# Reading a minibinder interface on a CdiI immunity protein

The target is a Pseudomonas protein containing a CdiI immunity domain. Its binding site spans helices and loops, mixing aromatic side chains with acidic patches.

Target sequence: MNQDYPELQQFLAGYFNQDWVDDHKSADGVINYFISDSSEETKTIVQRELDRLISTEKTEKELEDFLFSEMGCYYYYLNEWNDGRTWLKHVASALSNGNPKK

Starting minibinder, 66 residues: MSKEEQVEQILRESGAAMARLIDKMIEVAASEDDPEADREEFERLASALDQERRMMRKQLREVAAQ

A model of the two together, with the target as the first chain:
């Protein structure tokens, strides 16, 4: 388990596992499923960990390696996105939109 | 959109994605920089290629079922 990003790791490794395409039509479908399947507390923690990862000084290559090797994310985001940070910002945005504001 | 147009779009998009992944895998296979990093990158690309193939097959089956 990754000590710096434990809830993000569970999301990415669990939902974007190596067979995710068997159950979902798209990466956004996976994200929406996670949103519907998760507590507000879990989504808030994942959103916070995403923001922290996005803010690091990792190069794009370091981020590619980190997401695959450390986070267990089997979504090849370069098929649809120019870089990892752009995709992660998209995920963070989706989490925000799925959390009603008060 | 017609079935023929849907099939053409699926094949062209998935074919292009798979071709790009294959090109990257060939580049990694030719690399002598860091064997452990190259093996990991090859595994990532191979996984992505297999996922693209599975998605394409699923999409084509859905069109055929219309």
């Amino acid at each position: 388990m990754n000590q710096d990003y434990p809830e993000l790791q569970q999301f990415l490794a669990g939902y974007f596992n190596q067979d995710w395409v068997d159950d979902h039509k798209s990466a956004d479908g996976v994200i929406n499923y996670f949103i519907s399947d998760s507590s507000e507390e879990t989504k808030t923690i994942v959103q916070r960990e995403l923001d922290r990862l996005i803010s690091t000084e990792k190069t794009e290559k370091e981020l590619e390696d980190f997401l695959f090797s450390e986070m267990g994310c089997y979504y090849y985001y370069l098929n649809e996105w120019n870089d990892g940070r752009t995709w992660l910002k998209h995920v963070a945005s989706a989490l925000s939109n799925g959390n009603p504001k008060k | 959109m017609s079935k023929e147009e849907q099939v053409e779009q699926i094949l062209r998009e998935s074919g292009a994605a798979m071709a790009r992944l294959i090109d990257k895998m060939i580049e990694v296979a030719a690399s002598e920089d860091d064997p452990e990093a190259d093996r990991e990158e090859f595994e990532r690309l191979a996984s992505a290629l297999d996922q693209e193939r599975r998605m394409m097959r699923k999409q084509l089956r859905e069109v055929a079922a219309q």

All structures and binding outcomes here are computed predictions, not experimental measurements. Mutations are always in the binder, and each variant is compared with the reference, the best design so far.

## 1. A48S

Problem: A48, in binder helix 2, rests against target Y76. Does A48S improve predicted affinity?

Solution: No, it is far poorer. No reliable complex emerges, perhaps because a hydroxyl is costly to bury against this aromatic ring.

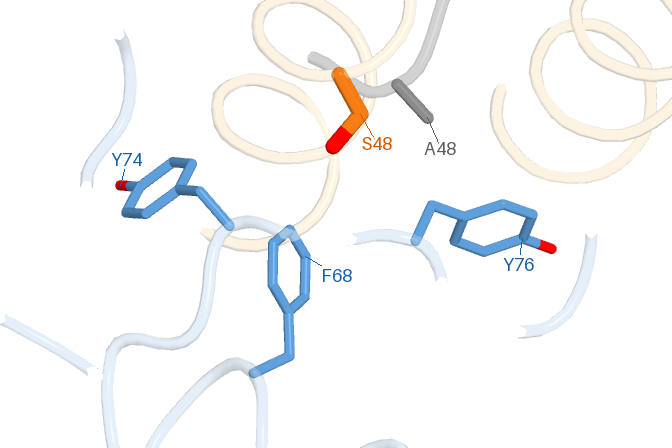
A48S (old side chain gray, new orange) beside target F68, Y74 and Y76 (blue). In every panel, a dashed line is a polar contact in that particular model; the text goes by what most predictions agree on, which may be fewer bonds.

## 2. R44L

Problem: R44 salt-bridges target E64, lies against F68 and Y76, and sits near positive K61. Does R44L raise predicted binding?

Solution: It doesn't; binding is about flat, and the reference stays. Leucine still touches target E64, F68 and Y76, suggesting that packing matters more here than the salt bridge.

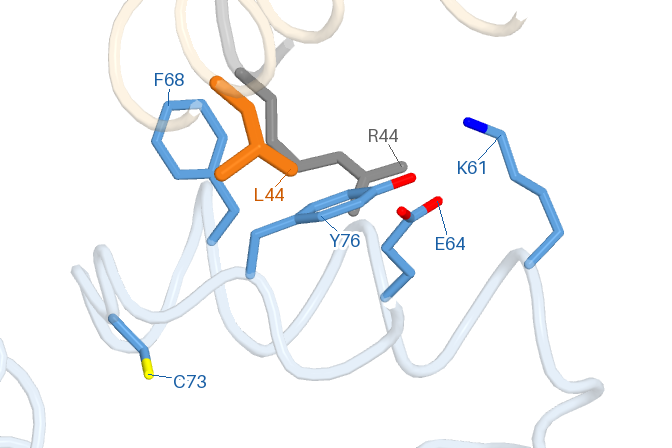
R44L among target K61, E64, F68 and Y76.

## 3. S47I

Problem: S47 touches target Y74. Is S47I neutral for modelled binding?

Solution: No, it's beneficial, and becomes the reference. Isoleucine reaches target Q18 as well as Y74. Its larger nonpolar surface probably outweighs binder Q51's lost hydrogen bond to target W20.

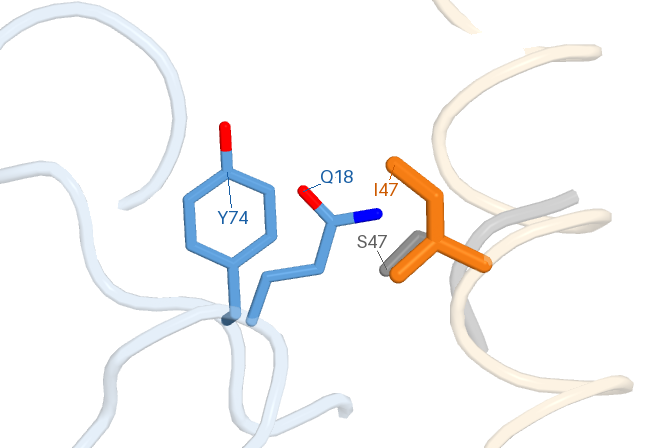
S47I beside target Q18 and Y74.

## 4. L21Y+M55Y+E62W

Problem: L21, in helix 1, contacts target Y76; M55 meets target V21, and E62 grazes target K25. Would L21Y+M55Y+E62W be worth keeping?

Solution: No, predicted binding declines sharply. The binder cannot be placed reliably. The added rings may crowd the interface, though none can be blamed individually.

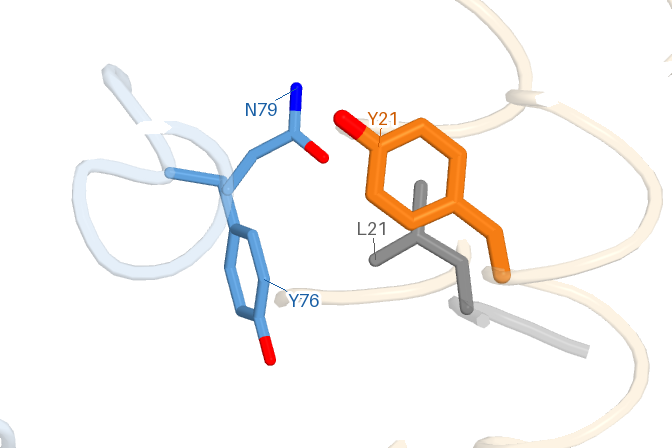
L21Y near target Y76 and N79.

## 5. Q51E

Problem: Q51 hydrogen-bonds to the target backbone at Q18 and Y74 and touches V21. Does Q51E give better computed affinity?

Solution: No, much poorer. Glutamate only brushes the site, probably because it lacks the amide NH2 that can donate hydrogen bonds to backbone carbonyls.

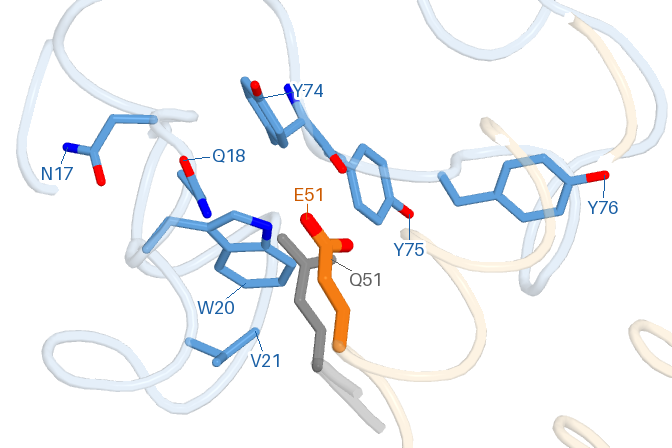
Q51E among target Q18, W20, V21 and Y74.

## 6. R44N+R54Q

Problem: R44 contacts target E64, F68 and Y76. R54 salt-bridges target D19 and D22, bonds to the Q18 backbone and touches V21. Does R44N+R54Q raise predicted binding?

Solution: It doesn't; it lowers it greatly, leaving no dependable docking arrangement. The shorter, neutral amides cannot form salt bridges, a likely cost on this acidic surface.

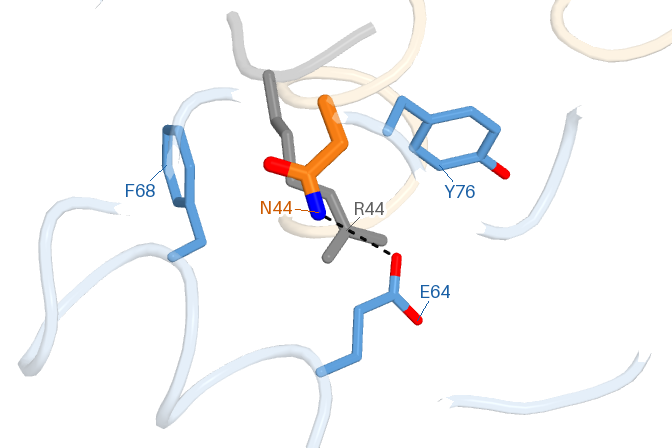
R44N beside target E64, F68 and Y76.

## 7. I47T+D50E

Problem: I47 lies against target Q18 and Y74, while D50 has no lasting target contact. Is I47T+D50E neutral for predicted binding?

Solution: No, it's detrimental. Threonine keeps only target Y74, and binder E50 remains unengaged, so reduced packing at 47 is the likelier cause.

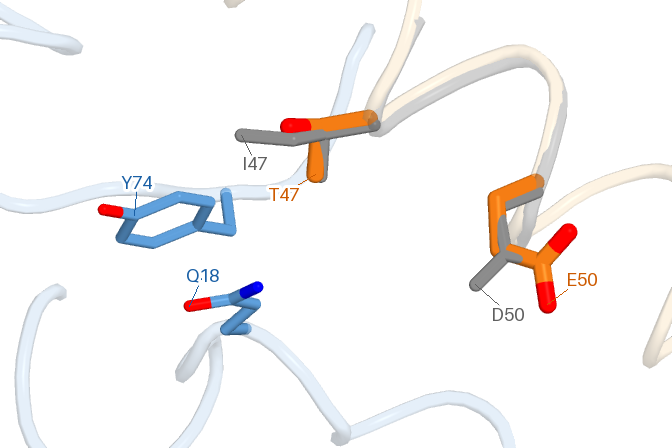
I47T+D50E near target Q18 and Y74.

## 8. L21F+I47M

Problem: L21 touches target Y76, and I47 touches target Q18 and Y74. Would L21F+I47M be worth adopting?

Solution: No, modelled binding falls steeply. Phenylalanine adds target N79, methionine trades target Q18 for F68, and helix 1 exchanges a hydrogen bond to target Y76 for one to N79. These contacts don't readily explain the drop.

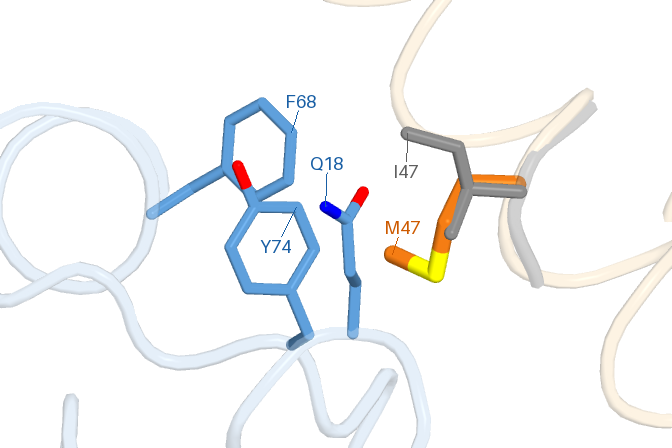
I47M among target Q18, F68 and Y74.

## 9. Q9E+E52P+Q59E

Problem: Q9 and Q59 make no persistent target contact, and E52 skims target N79. Does Q9E+E52P+Q59E improve expected affinity?

Solution: No, it is far poorer, with no trustworthy bound structure. Proline probably disrupts helix 2, which carries most of the interface, though the new glutamates may contribute.

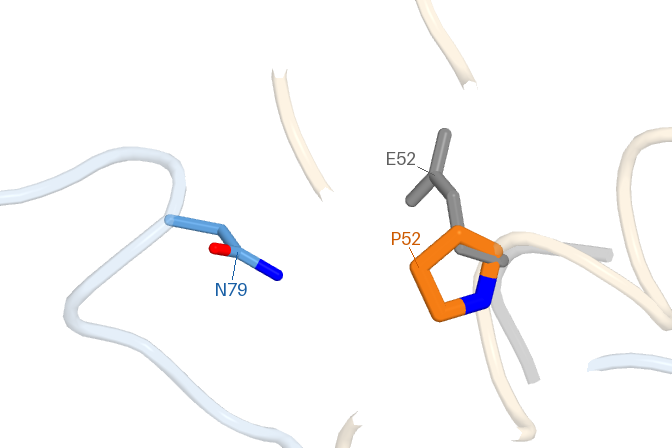
E52P near target N79.

## 10. R44E+I47Y+R54N

Problem: R44 pairs with target E64, I47 contacts target Q18 and Y74, and R54 pairs with target D19 and D22. Does R44E+I47Y+R54N strengthen predicted binding?

Solution: It doesn't; it weakens it greatly. Tyrosine keeps isoleucine's partners, but glutamate faces target E64 and D65, and asparagine retains only target V21. Repulsion and lost salt bridges are plausible causes.

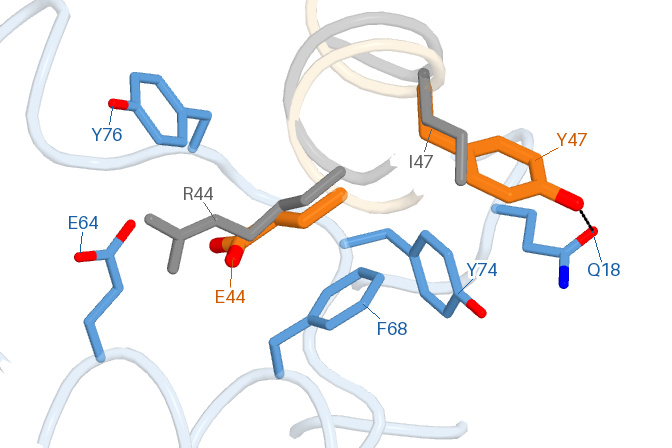
R44E and I47Y with target Q18, E64, F68, Y74 and Y76.

## 11. E40N+L45I

Problem: E40 now only grazes target S69, and L45 rests on target Y76. Is E40N+L45I neutral for computed binding?

Solution: No, it's beneficial, and both mutations enter the reference. Isoleucine keeps target Y76, while asparagine has no steady partner. Binder R20 and L21 gain contacts with target N79, although binder K24 loses its hydrogen bond to target Y76. Helix 1 may sit better, but neither mutation can take sole credit.

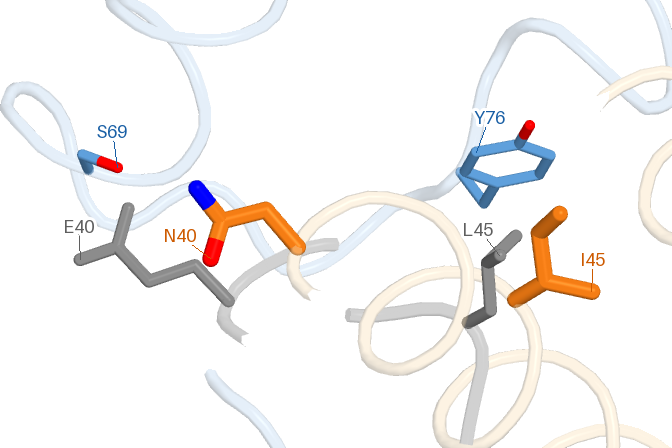
E40N+L45I beside target S69 and Y76.

## 12. L21S+K24V+M55Y

Problem: L21 contacts target Y76 and N79, K24 meets target Y76 and L78, and M55 touches target V21. Would L21S+K24V+M55Y be worth keeping?

Solution: No, predicted binding drops heavily. Serine hydrogen-bonds to target N79 but leaves Y76, valine loses target L78, and tyrosine shifts from target V21 to K25. Poorer coverage of hydrophobic surface probably contributes.

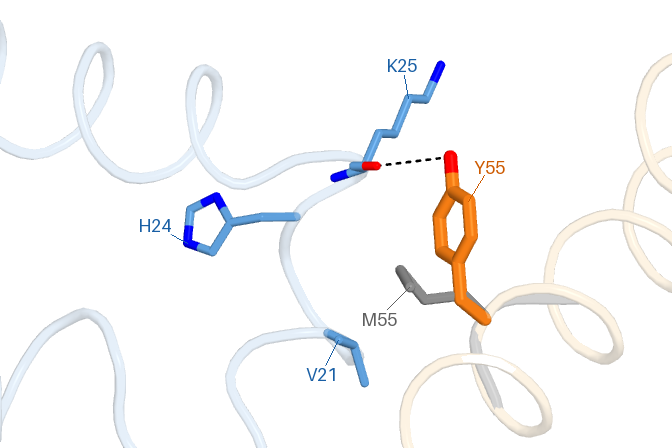
M55Y near target V21, H24 and K25.

## 13. E41A+R54E

Problem: E41 salt-bridges target K61 and hydrogen-bonds to Y76; R54 pairs with target D19. Does E41A+R54E give better modelled affinity?

Solution: No, far poorer. Alanine loses touch with the target, and the new glutamate sits near target D22, replacing attraction with likely repulsion. Both may hurt.

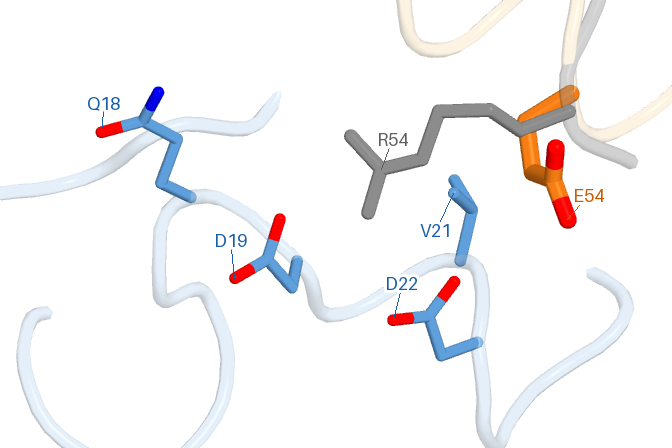
R54E among target Q18, D19, V21 and D22.

## 14. K24A+N40E+K58R

Problem: K24 contacts target Y76 and L78, N40 is unengaged, and K58 hydrogen-bonds to the target backbone at D22. Does K24A+N40E+K58R raise predicted binding?

Solution: It does, and this becomes the reference. Arginine bonds to the target backbone at V21, D22 and H24, and binder M55 gains target W20. Alanine merely brushes target Y76, and the restored glutamate lies near target D65. Arginine's broad hydrogen-bonding head is the likeliest benefit, though it is not tested alone.

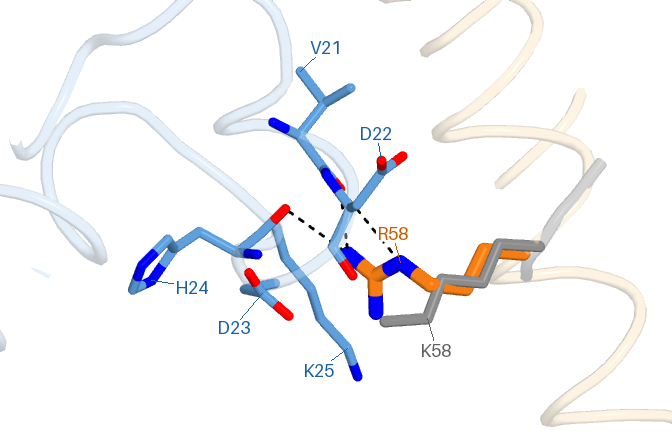
K58R beside target V21, D22 and H24.

## 15. R54A

Problem: R54 salt-bridges target D19 and D22, bonds to the Q18 backbone and covers V21. Is R54A neutral for predicted binding?

Solution: No, it's strongly detrimental. Only a glancing contact with target V21 remains, suggesting that arginine's charge and reach anchor this region.

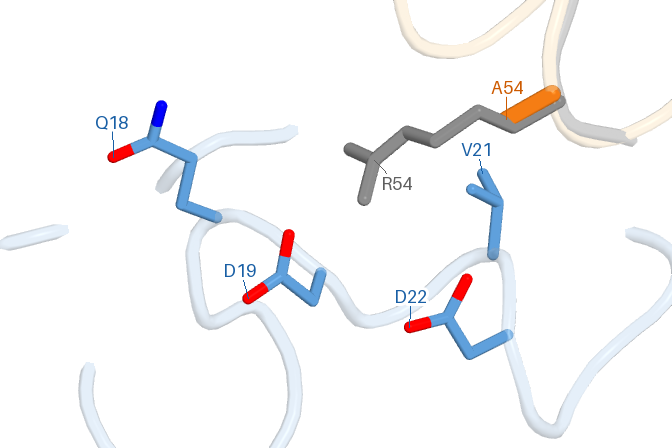
R54A with target Q18, D19, V21 and D22.

## 16. E40N+I47Y+E52H

Problem: E40 lies near target D65, I47 touches target Y74, and E52 skims target N79. Would E40N+I47Y+E52H be worth adopting?

Solution: No, computed binding declines sharply. Asparagine gains target F68 and S69, tyrosine adds target Q18, and histidine bonds to target N79. However, binder E41 loses target Y76, and binder M55 loses target W20. The bulky tyrosine may shift the helix.

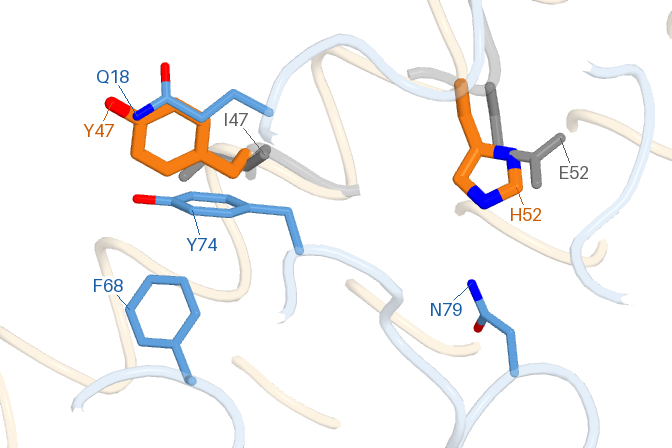
I47Y and E52H with target Q18, F68, Y74 and N79.

## 17. I45M+A48L

Problem: I45 and A48 both sit against target Y76. Does I45M+A48L improve predicted affinity?

Solution: No, it is poorer. Leucine reaches target Y74 and Y76, but methionine makes little contact, and binder L21 loses target N79. Extra bulk at 48 may displace its neighbours.

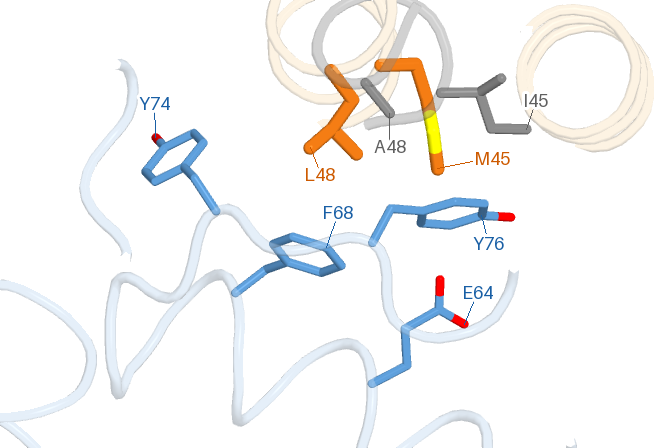
I45M+A48L among target E64, F68, Y74 and Y76.

## 18. Q51V

Problem: Q51 still bridges the target backbone at Q18 and Y74. Does Q51V raise modelled binding?

Solution: It doesn't; it lowers it greatly, and the binder's placement becomes uncertain. Valine's side chain cannot hydrogen-bond, which, as with Q51E, points to a need for the amide.

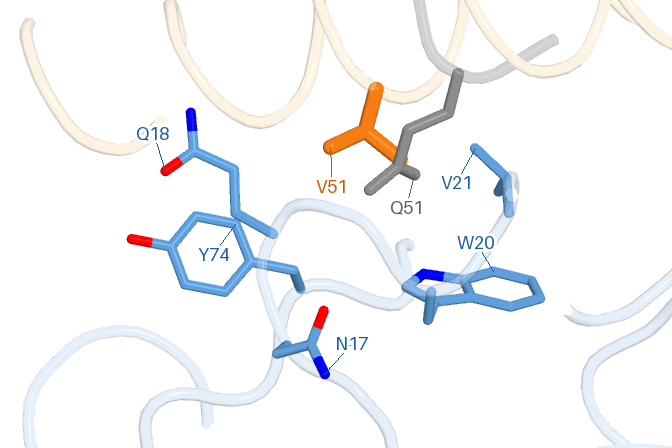
Q51V among target Q18, W20, V21 and Y74.

## 19. R44E+E52N

Problem: R44 salt-bridges target E64 and D65 and lies across F68 and Y76; E52 grazes target N79. Is R44E+E52N neutral for predicted binding?

Solution: No, it's highly detrimental. Glutamate keeps the aromatic contacts but faces target E64, asparagine is unengaged, and binder E41 loses target Y76. Since leucine is tolerated at 44, repulsion seems a likelier cause than the missing positive charge.

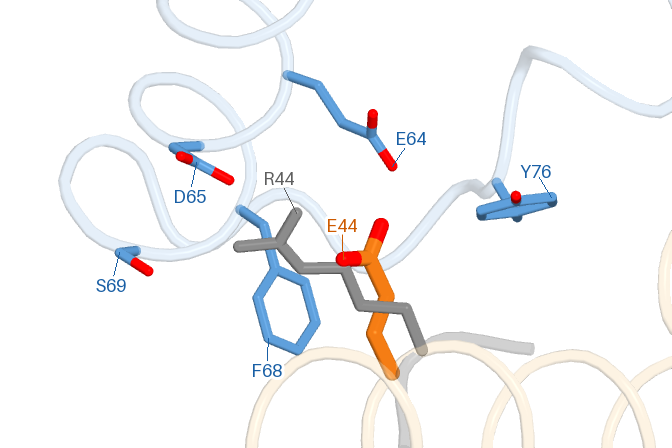
R44E beside target E64, D65, F68 and Y76.

## What this target wants

The best design is variant 14, which differs from the start by K24A+L45I+S47I+K58R. It is predicted to bind far better than the start, with a confidently modelled interface.

Final sequence: MSKEEQVEQILRESGAAMARLIDAMIEVAASEDDPEADREEFERIAIALDQERRMMRRQLREVAAQ

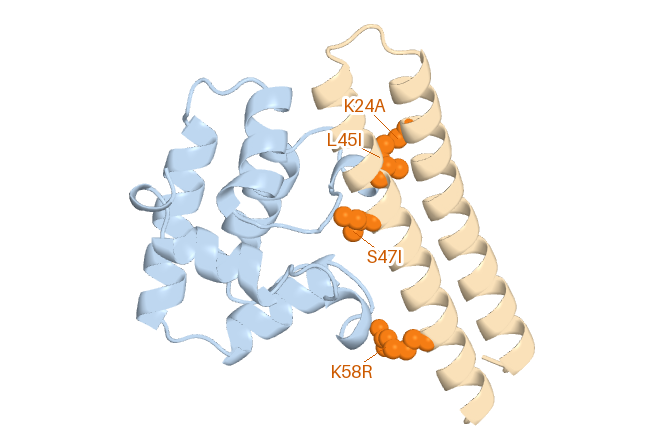
The final complex, with the target pale blue, the binder pale orange and side chains that differ from the start as orange spheres.

The predictions favor an interface carried by binder helix 2. Single mutations support glutamine at 51 for the target backbone, arginine at 54 for target D19 and D22, isoleucine at 47 for target Y74, and alanine at 48 against target Y76.

With less certainty, combined mutations support arginine at 58 for backbone hydrogen bonds, and nonpolar binder L21, I45 and M55 to cover target Y76 and V21. Position 44 accepts arginine or leucine over target F68 and Y76.

The predictions disfavor serine at 48 and losing the amide at 51. Variants with acids at 44 or 54, aromatic rings at 21, 47 or 55, or proline within helix 2 also fare poorly, although those mutations appear only in combinations.